Design review of an antibody Fv against 8-oxo-dGTP diphosphatase

The target was 8-oxo-dGTP diphosphatase from Acidobacteriaceae.

Target sequence: MAKTHAPGPALRFVAAALIVRDKEVLIGQRRADQAMASLWEFPGGKIEPGESAQEALARELTEELGIQAEVGPAVTRIRHHYRHGGAVDLQFFAVRAFAGEINNQIYQQVRWVRLEDLPGYDFLAADRGLIRDLAAGKYL

Starting Fv, numbered sequentially along each chain: VH: QVQLVQSGAEVKKPGASVKVSCETSGYTDTDRLVSWVRQAPGHGLEWMGWILFGEDYTNYAQKLQGRVTMTTDTSTSTAYMELRSLRSDDTAVYYCARKILGGPILAYWGQGTLVTVSS VL: DIQMTQSPSSVSASVGDRVTITCRASQGIINDVAWFQHKPGKAPKLLIYAASNLQSGVPSRFSGSGSGTDFTLTISSLQPEDFATYYCQQYRRSSGTFGQGTRLEIK

Computed backbone of the complex, before any changes:
């Protein structure tokens, strides 16, 4: 795998959740004051040193949404290279059960969206292939 | 500064096809959904479908399945809507529209293209 | 598809009047409704989204309310430029359907 030597960041490892309820998945809209502002994403975050992907995801879901998630198996893994340099390695996990109520701590808004409706939202570039796959009934 | 400029009015016979263009300005990699909406005289707005700009990925209104094709050309920043097998009740003003990054909300509209199908 | 039913189909009103237009969804859409103003020869203009959020540049005399299935657009004091046709649209589903429209005319 070749990486650009532009002054962009190194490869980042991210865990994200496909939180599923009644054929809907939870998506979050990024804040207007952050990078890639107002685009949509699946909840999650960076895997820190010493964490497994599942541990990182459970931590992020508690911090971001106030829930204790049962983190299921990884359903897919995506590596995305940005045109200005840098890359992200995204692992997606099914979450079919959680304790607590969704208490949004970081997003402008959160939405439960049917899989076939996902293409109507502006997702991060790294997620575009997954959106098409989910809308076609893959992985869930 | 999103602007959408559409092709000019057209007159067609029943059974013909029409292809309306929509040149978009202010395109970015993150704002790619182009929707098409029409309004027949004396009628309300009717959603026709959408396309992801620069991709072969579409969603068409059920009543138009088989008669409509939406395409894009990234080199000219233009979206197209072709409606085939025209009927008199396809006479309408055709609009392209783009959404805000807050969800599928149609905030930006082209000026409209009148298509007249005379029998 | 989710059907949107507007009422009334037309309203006659004078400058300064308060006007209320309603829209009913055939199933629950939470607050995923937008309101548009449409004048002859012009493109539709977004007024309200998410049931109650005023789009940038839209006068504060326009307001929206409702949730679930019943939604309302209100113009608190009509101005001459407000005579137009008004549409609601659901965007809970990607096949975003419009209401039939409400024509607001000078009395």
């Amino acid at each position: 795998m070749a990486k650009t030597h532009a002054p962009g960041p190194a490869l980042r490892f991210v865990a994200a959740a496909l939180i599923v309820r009644d054929k809907e998945v939870l998506i979050g809209q990024r804040r207007a004051d952050q990078a890639m502002a107002s685009l949509w994403e699946f909840p999650g975050g960076k895997i820190e040193p010493g964490e497994s992907a599942q541990e990182a995801l459970a931590r992020e879901l508690t911090e971001e949404l106030g829930i204790q998630a049962e983190v299921g198996p990884a359903v897919t893994r995506i590596r995305h290279h940005y045109r200005h340099g840098g890359a992200v390695d995204l692992q997606f996990f099914a979450v079919r059960a959680f304790a607590g109520e969704i208490n949004n701590q970081i997003y402008q808004q959160v939405r439960w969206v049917r899989l076939e409706d996902l293409p109507g939202y502006d997702f991060l570039a790294a997620d575009r292939g997954l959106i098409r796959d989910l809308a076609a009934g893959k992985y869930l | 500064q999103v602007q959408l400029v559409q092709s000019g009015a057209e007159v067609k016979k029943p059974g013909a096809s029409v292809k309306v263009s929509c040149e978009t300005s202010g395109y970015t990699d993150t704002d790619r959904l182009v929707s098409w909406v029409r309004q027949a005289p004396g009628h309300g707005l009717e959603w026709m479908g959408w396309i992801l700009f620069g991709e072969d990925y579409t969603n068409y209104a059920q009543k138009l399945q088989g008669r409509v094709t939406m395409t894009t050309d990234t080199s000219t920043s233009t979206a197209y809507m072709e409606l085939r097998s025209l009927r008199s009740d396809d006479t309408a003003v055709y609009y392209c529209a783009r959404k805000i990054l807050g969800g599928p909300i149609l905030a930006y509209w082209g000026q409209g293209t009148l298509v007249t199908v005379s029998s | 598809d989710i059907q949107m039913t507007q009422s009334p189909s037309s309203v006659s009103a004078s400058v300064g009047d308060r006007v209320t237009i309603t829209c009913r969804a055939s199933q629950g859409i939470i607050n995923d409704v937008a309101w548009f103003q449409h004048k002859p020869g012009k493109a539709p203009k977004l007024l309200i989204y998410a049931a109650s959020n005023l789009q940038s540049g839209v006068p504060s005399r326009f307001s929206g309310s409702g949730s679930g299935t019943d939604f309302t657009l209100t113009i608190s004091s009509l101005q001459p430029e407000d005579f137009a046709t008004y549409y609601c649209q659901q965007y809970r589903r990607s096949s975003g359907t419009f209401g039939q429209g409400t024509r607001l005319e000078i009395k």

All structures here were predicted, and the binding outcomes were computed from them rather than measured.

The first step was light-chain R93N, in CDR-L3. Arg93 had formed salt bridges with the target's Glu116 and Asp117 and rested against Arg114 despite their like charge. The edit rendered the binder far weaker in the prediction. The variant could not be placed on the target with confidence, probably because a short, neutral amide could not replace arginine's pairing with the acids.

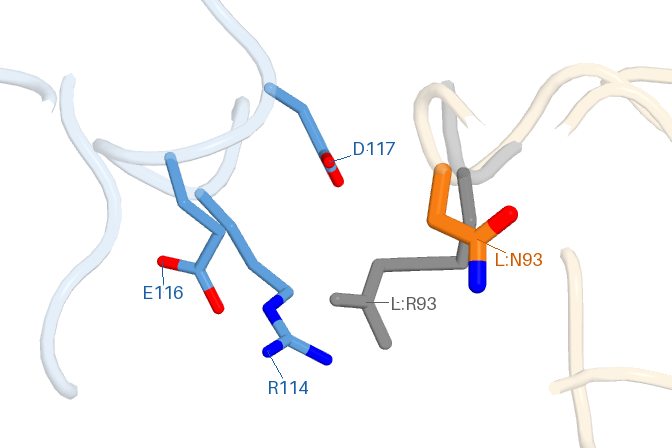
Light-chain R93N with target Arg114, Glu116 and Asp117, showing the old side chain in gray, the new one in orange and target residues in blue. Only one of the repeated predictions is pictured each time, with dashes for its possible hydrogen bonds; the text counts only contacts that most of the models share.

Next came heavy-chain T30G, in CDR-H1, where Thr30 had leaned on the target's Leu39. The binder was predicted to bind about as before, and the starting design was kept. Gly30 only grazed target Asp122 and Arg128, while heavy-chain Gly102 gained a backbone hydrogen bond to Asp122. The threonine's packing seemed either dispensable or offset by that bond.

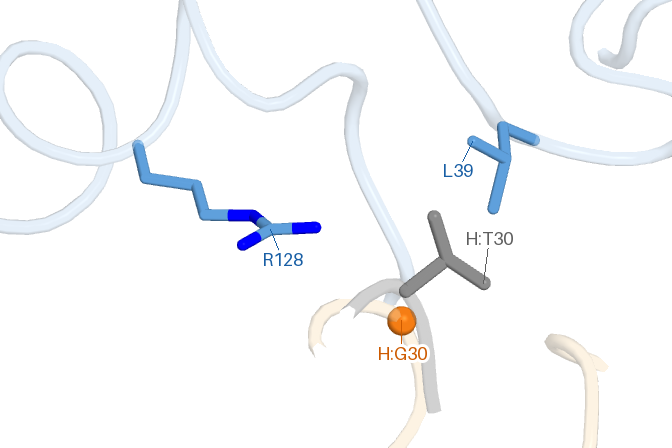
Heavy-chain T30G with target Leu39 and Arg128.

Light-chain S94T changed a CDR-L3 serine that had sat against the target's Asp117 and hydrogen-bonded to it through both backbone and side chain. The prediction pointed to an affinity gain, and this became the best design so far. Thr94 kept the packing and a hydrogen bond to Asp117, though the backbone bond was not seen in this model. Its branched side chain may have steadied the loop while preserving the hydroxyl, but no added contact accounted for the gain.

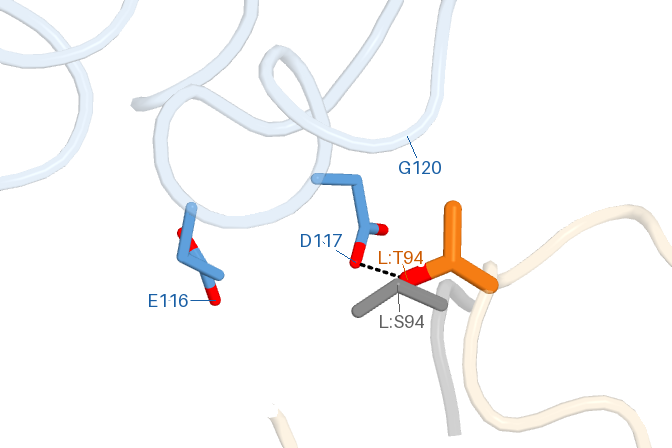
Light-chain S94T with target Glu116, Asp117 and Gly120.

Heavy-chain R32K replaced a CDR-H1 arginine that had lain against the target's Arg128, a like-charged neighbor. The computed effect was inconsequential, and the edit was not retained. Lys32 made no lasting contact, while heavy-chain Leu52, Tyr57 and Lys99 picked up packing with target Pro119, Ala135 and Gly120, respectively. The arginine pairing had probably offered little net benefit.

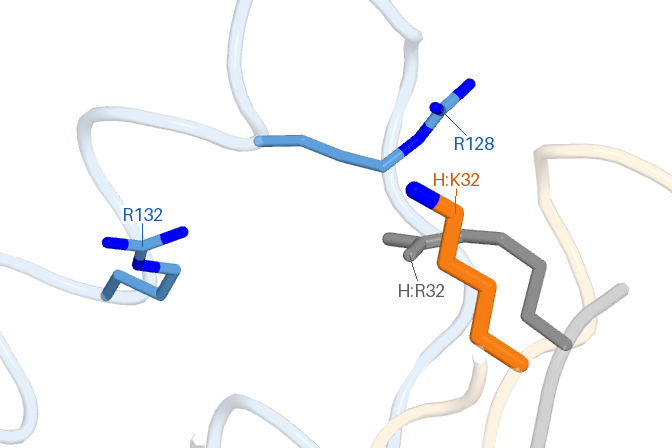
Heavy-chain R32K with target Arg128 and Arg132.

The following step was light-chain R92Q, in CDR-L3. Arg92 had made a salt bridge with the target's Glu24 and a hydrogen bond to the backbone of Trp112, close to the like-charged Arg111. The edit was predicted to be unfavorable for binding and was dropped. Gln92 lost both bonds and merely brushed target Asp117. Any relief from repulsion by Arg111 apparently did not repay that loss.

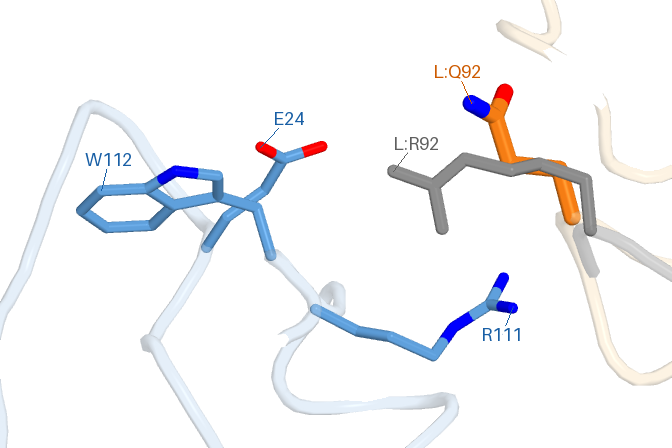
Light-chain R92Q with target Glu24, Arg111 and Trp112.

Light-chain R93L put a hydrophobic side chain in place of the arginine that bridged to the target's Glu116 and Asp117. It left the binder with much weaker predicted binding and was discarded. No reliable pose emerged, suggesting that nonpolar packing was no substitute for polar bonds to these carboxylates.

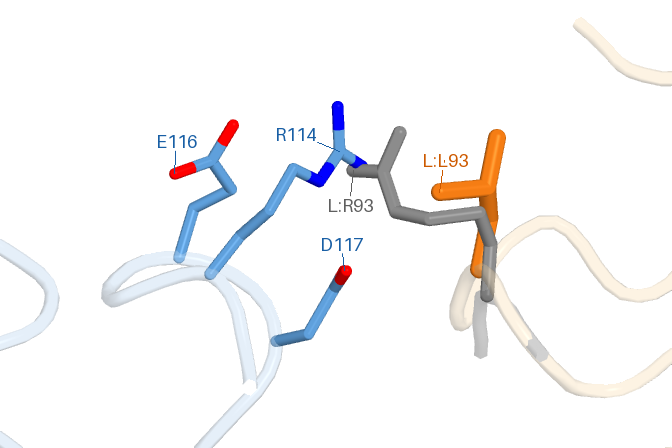
Light-chain R93L with target Arg114, Glu116 and Asp117.

Heavy-chain T30E returned to the threonine beside the target's Leu39. The binder was now predicted to bind far more readily, and this became the best design so far, carrying light-chain S94T with it. Glu30 itself only skimmed target Asp122 and Arg128. Heavy-chain Tyr57 left target Pro119 for Ala135 and Ala136, hydrogen-bonding to the Ala135 backbone, while the salt bridges from light-chain Arg92 to Glu24 and Arg93 to Glu116 dropped out. A negative charge near Arg128 may have helped where glycine had not, but no salt bridge formed there and the contacts did not explain so large a gain.

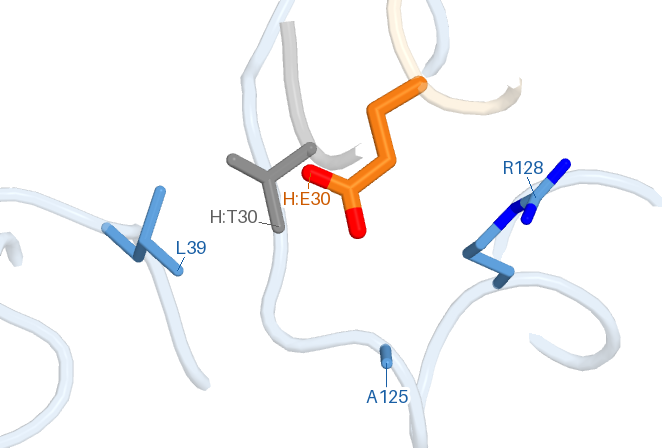
Heavy-chain T30E with target Leu39, Ala125 and Arg128.

Light-chain N31L altered a CDR-L1 asparagine that, in the best design so far, hydrogen-bonded to the target's Arg111. The model indicated a large affinity loss, so Asn31 stayed. Leu31 held no stable contact, and heavy-chain Lys99 lost its packing with target Gly120. Heavy-chain Tyr57 regained contact with Arg132 and light-chain Arg93 its bridge to Glu116, but this did not compensate. Leucine's inability to accept a hydrogen bond from Arg111 was a plausible cause.

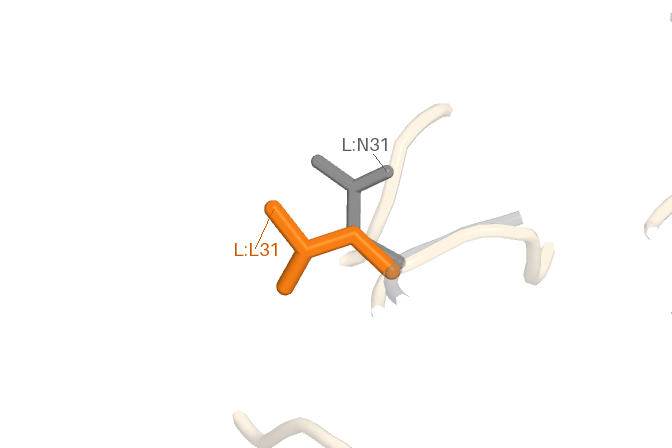
Light-chain N31L with the old binder laid onto the new pose and no target residue near enough to draw.

Light-chain R92G removed the side chain that still hydrogen-bonded to the target's Trp112 backbone near Arg111. The computed verdict was strongly detrimental, and the variant was set aside. Its position on the target was uncertain. Since the Glu24 salt bridge was already absent from the parent model, the lost Trp112 bond may have mattered, along with glycine's added flexibility.

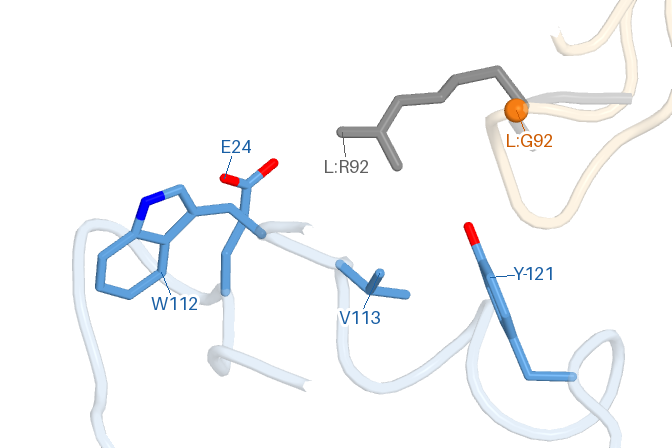
Light-chain R92G laid onto the earlier design's pose, with target Glu24, Trp112, Val113 and Tyr121.

Light-chain R93Y introduced an aromatic ring where arginine had paired with the target's Asp117 and lain along Arg114. It was highly unfavorable for predicted binding and was not kept. The model found no convincing arrangement of the complex. Tyrosine offered bulk and a hydroxyl, but presumably the site needed arginine's charged guanidinium group.

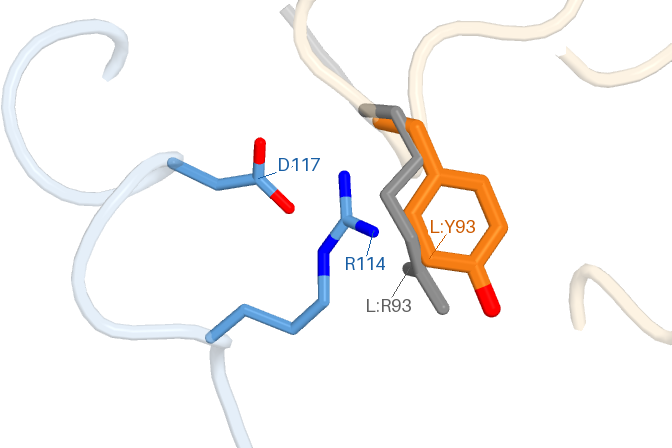
Light-chain R93Y with target Arg114 and Asp117.

Light-chain R92S tried a small polar residue in place of the arginine that reached the target's Trp112 backbone. It made the binder far less potent in the prediction, and Arg92 remained. Again there was no trustworthy pose. Serine was probably too short to span the gap, in keeping with the losses for glycine and, less severely, the longer glutamine.

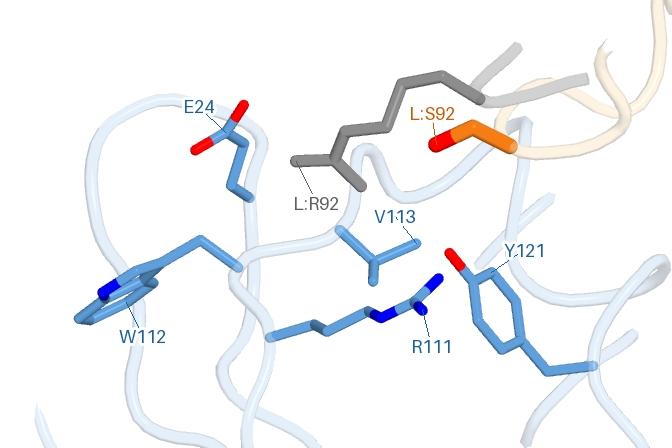
Light-chain R92S with target Glu24, Arg111, Trp112, Val113 and Tyr121.

Heavy-chain P104Q changed a CDR-H3 proline that had touched the target's Tyr121 at the start but had no persistent contact in the best design so far. The binder was expected to bind more readily, and the edit was carried forward. The pose shifted and Gln104 settled against Tyr121. Heavy-chain Glu30 met target Leu39, and heavy-chain Leu33 and Trp50 closed on Gly120, while heavy-chain Glu55 lost its packing with Arg132 and Tyr57 left Ala135. A longer side chain and freer backbone may have let the Fv seat better, so the gain could not be assigned to the Tyr121 contact alone.

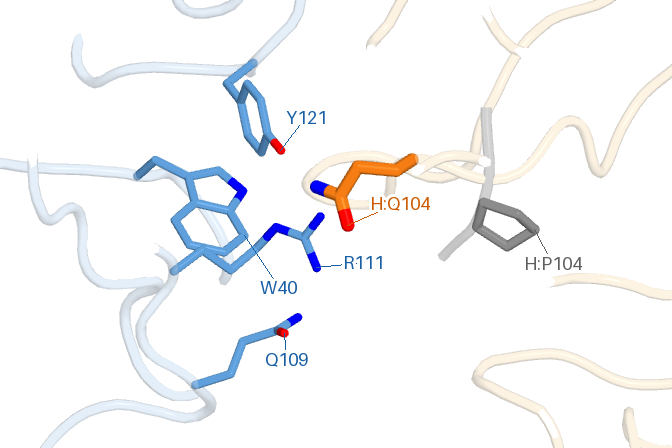
Heavy-chain P104Q with the old binder laid onto the new pose, alongside target Trp40, Gln109, Arg111 and Tyr121.

Light-chain T94E replaced the threonine that now hydrogen-bonded to the target's Asp117 through backbone and side chain and also touched Gly120. The prediction flagged a steep affinity loss, and Thr94 was retained. The complex could not be modelled confidently. A larger, negatively charged side chain would likely have repelled Asp117, where serine and threonine could donate a hydrogen bond.

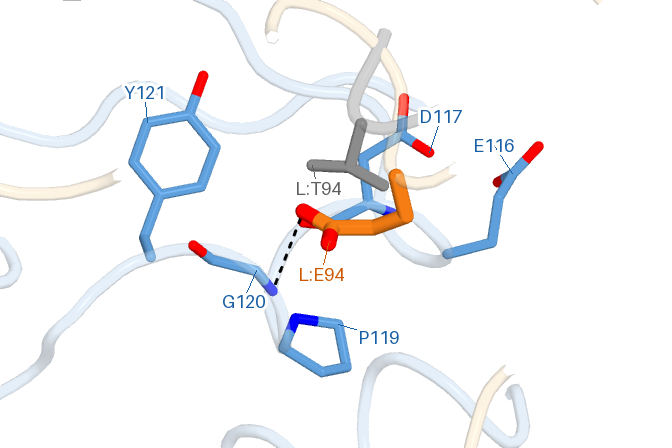
Light-chain T94E with target Glu116, Asp117, Pro119, Gly120 and Tyr121.

Light-chain R93K kept the positive charge of an arginine that again bridged to both Glu116 and Asp117 of the target. The variant was computed to be strongly detrimental and was rejected. Lys93 made neither salt bridge yet remained near the like-charged Arg114. Light-chain Thr94 lost its backbone bond to Asp117, although heavy-chain Gln104 gained a hydrogen bond to the Gly120 backbone. Charge alone seemed insufficient, which pointed to the reach and flat, multi-donor shape of arginine.

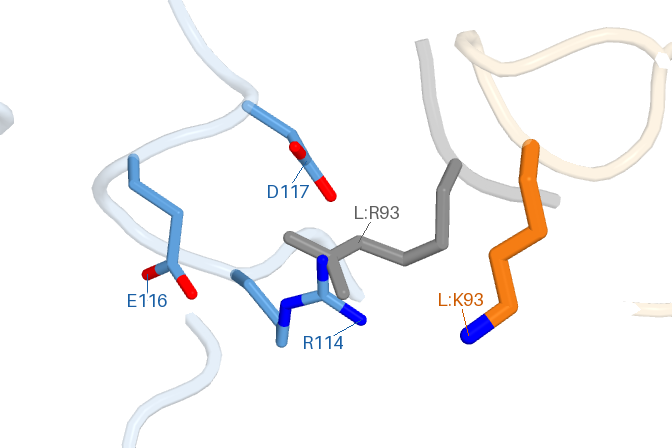
Light-chain R93K with target Arg114, Glu116 and Asp117.

The best design overall combined light-chain S94T with heavy-chain T30E/P104Q. It had a confidently modelled interface and was predicted to bind far better than the starting Fv.

Final sequence: VH: QVQLVQSGAEVKKPGASVKVSCETSGYTDEDRLVSWVRQAPGHGLEWMGWILFGEDYTNYAQKLQGRVTMTTDTSTSTAYMELRSLRSDDTAVYYCARKILGGQILAYWGQGTLVTVSS VL: DIQMTQSPSSVSASVGDRVTITCRASQGIINDVAWFQHKPGKAPKLLIYAASNLQSGVPSRFSGSGSGTDFTLTISSLQPEDFATYYCQQYRRTSGTFGQGTRLEIK

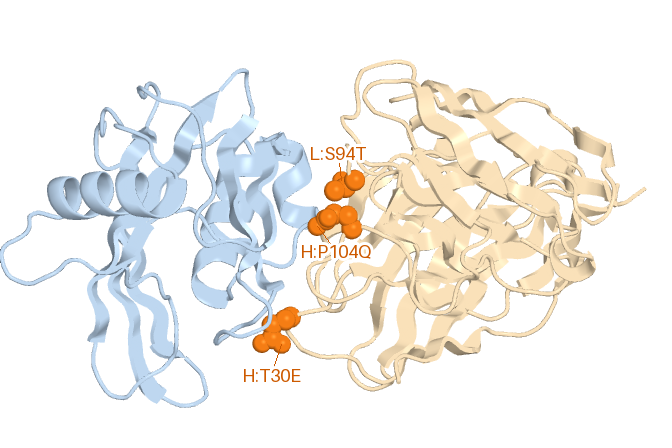
The whole final complex, with the target in pale blue, the binder in pale orange and side chains that differ from the start as orange spheres.

On this target, the predictions favored a precise polar fit from CDR-L3: light-chain Arg93 against Glu116 and Asp117, Arg92 reaching Glu24 and the Trp112 backbone, and a small hydroxyl side chain at 94, preferably threonine, beside Asp117. They also favored the hydrogen-bonding light-chain Asn31 near Arg111. On the heavy chain they preferred glutamate at 30, for unclear reasons, and glutamine at 104 against Tyr121, while position 32 accepted lysine as well as arginine.

The final model also paired heavy-chain Asp29, Glu55 and Lys99 with target Arg83, Arg132 and Asp122, and light-chain Asp32 with Arg111. Heavy-chain Trp50 and Tyr57 covered Pro119, and Leu101 met Leu39, though none of these binder positions was varied. The changes the predictions argued against were all in the light chain: shortening or neutralizing Arg92, replacing Arg93 even with lysine, placing an acid at 94, and putting a hydrophobic residue such as leucine at 31.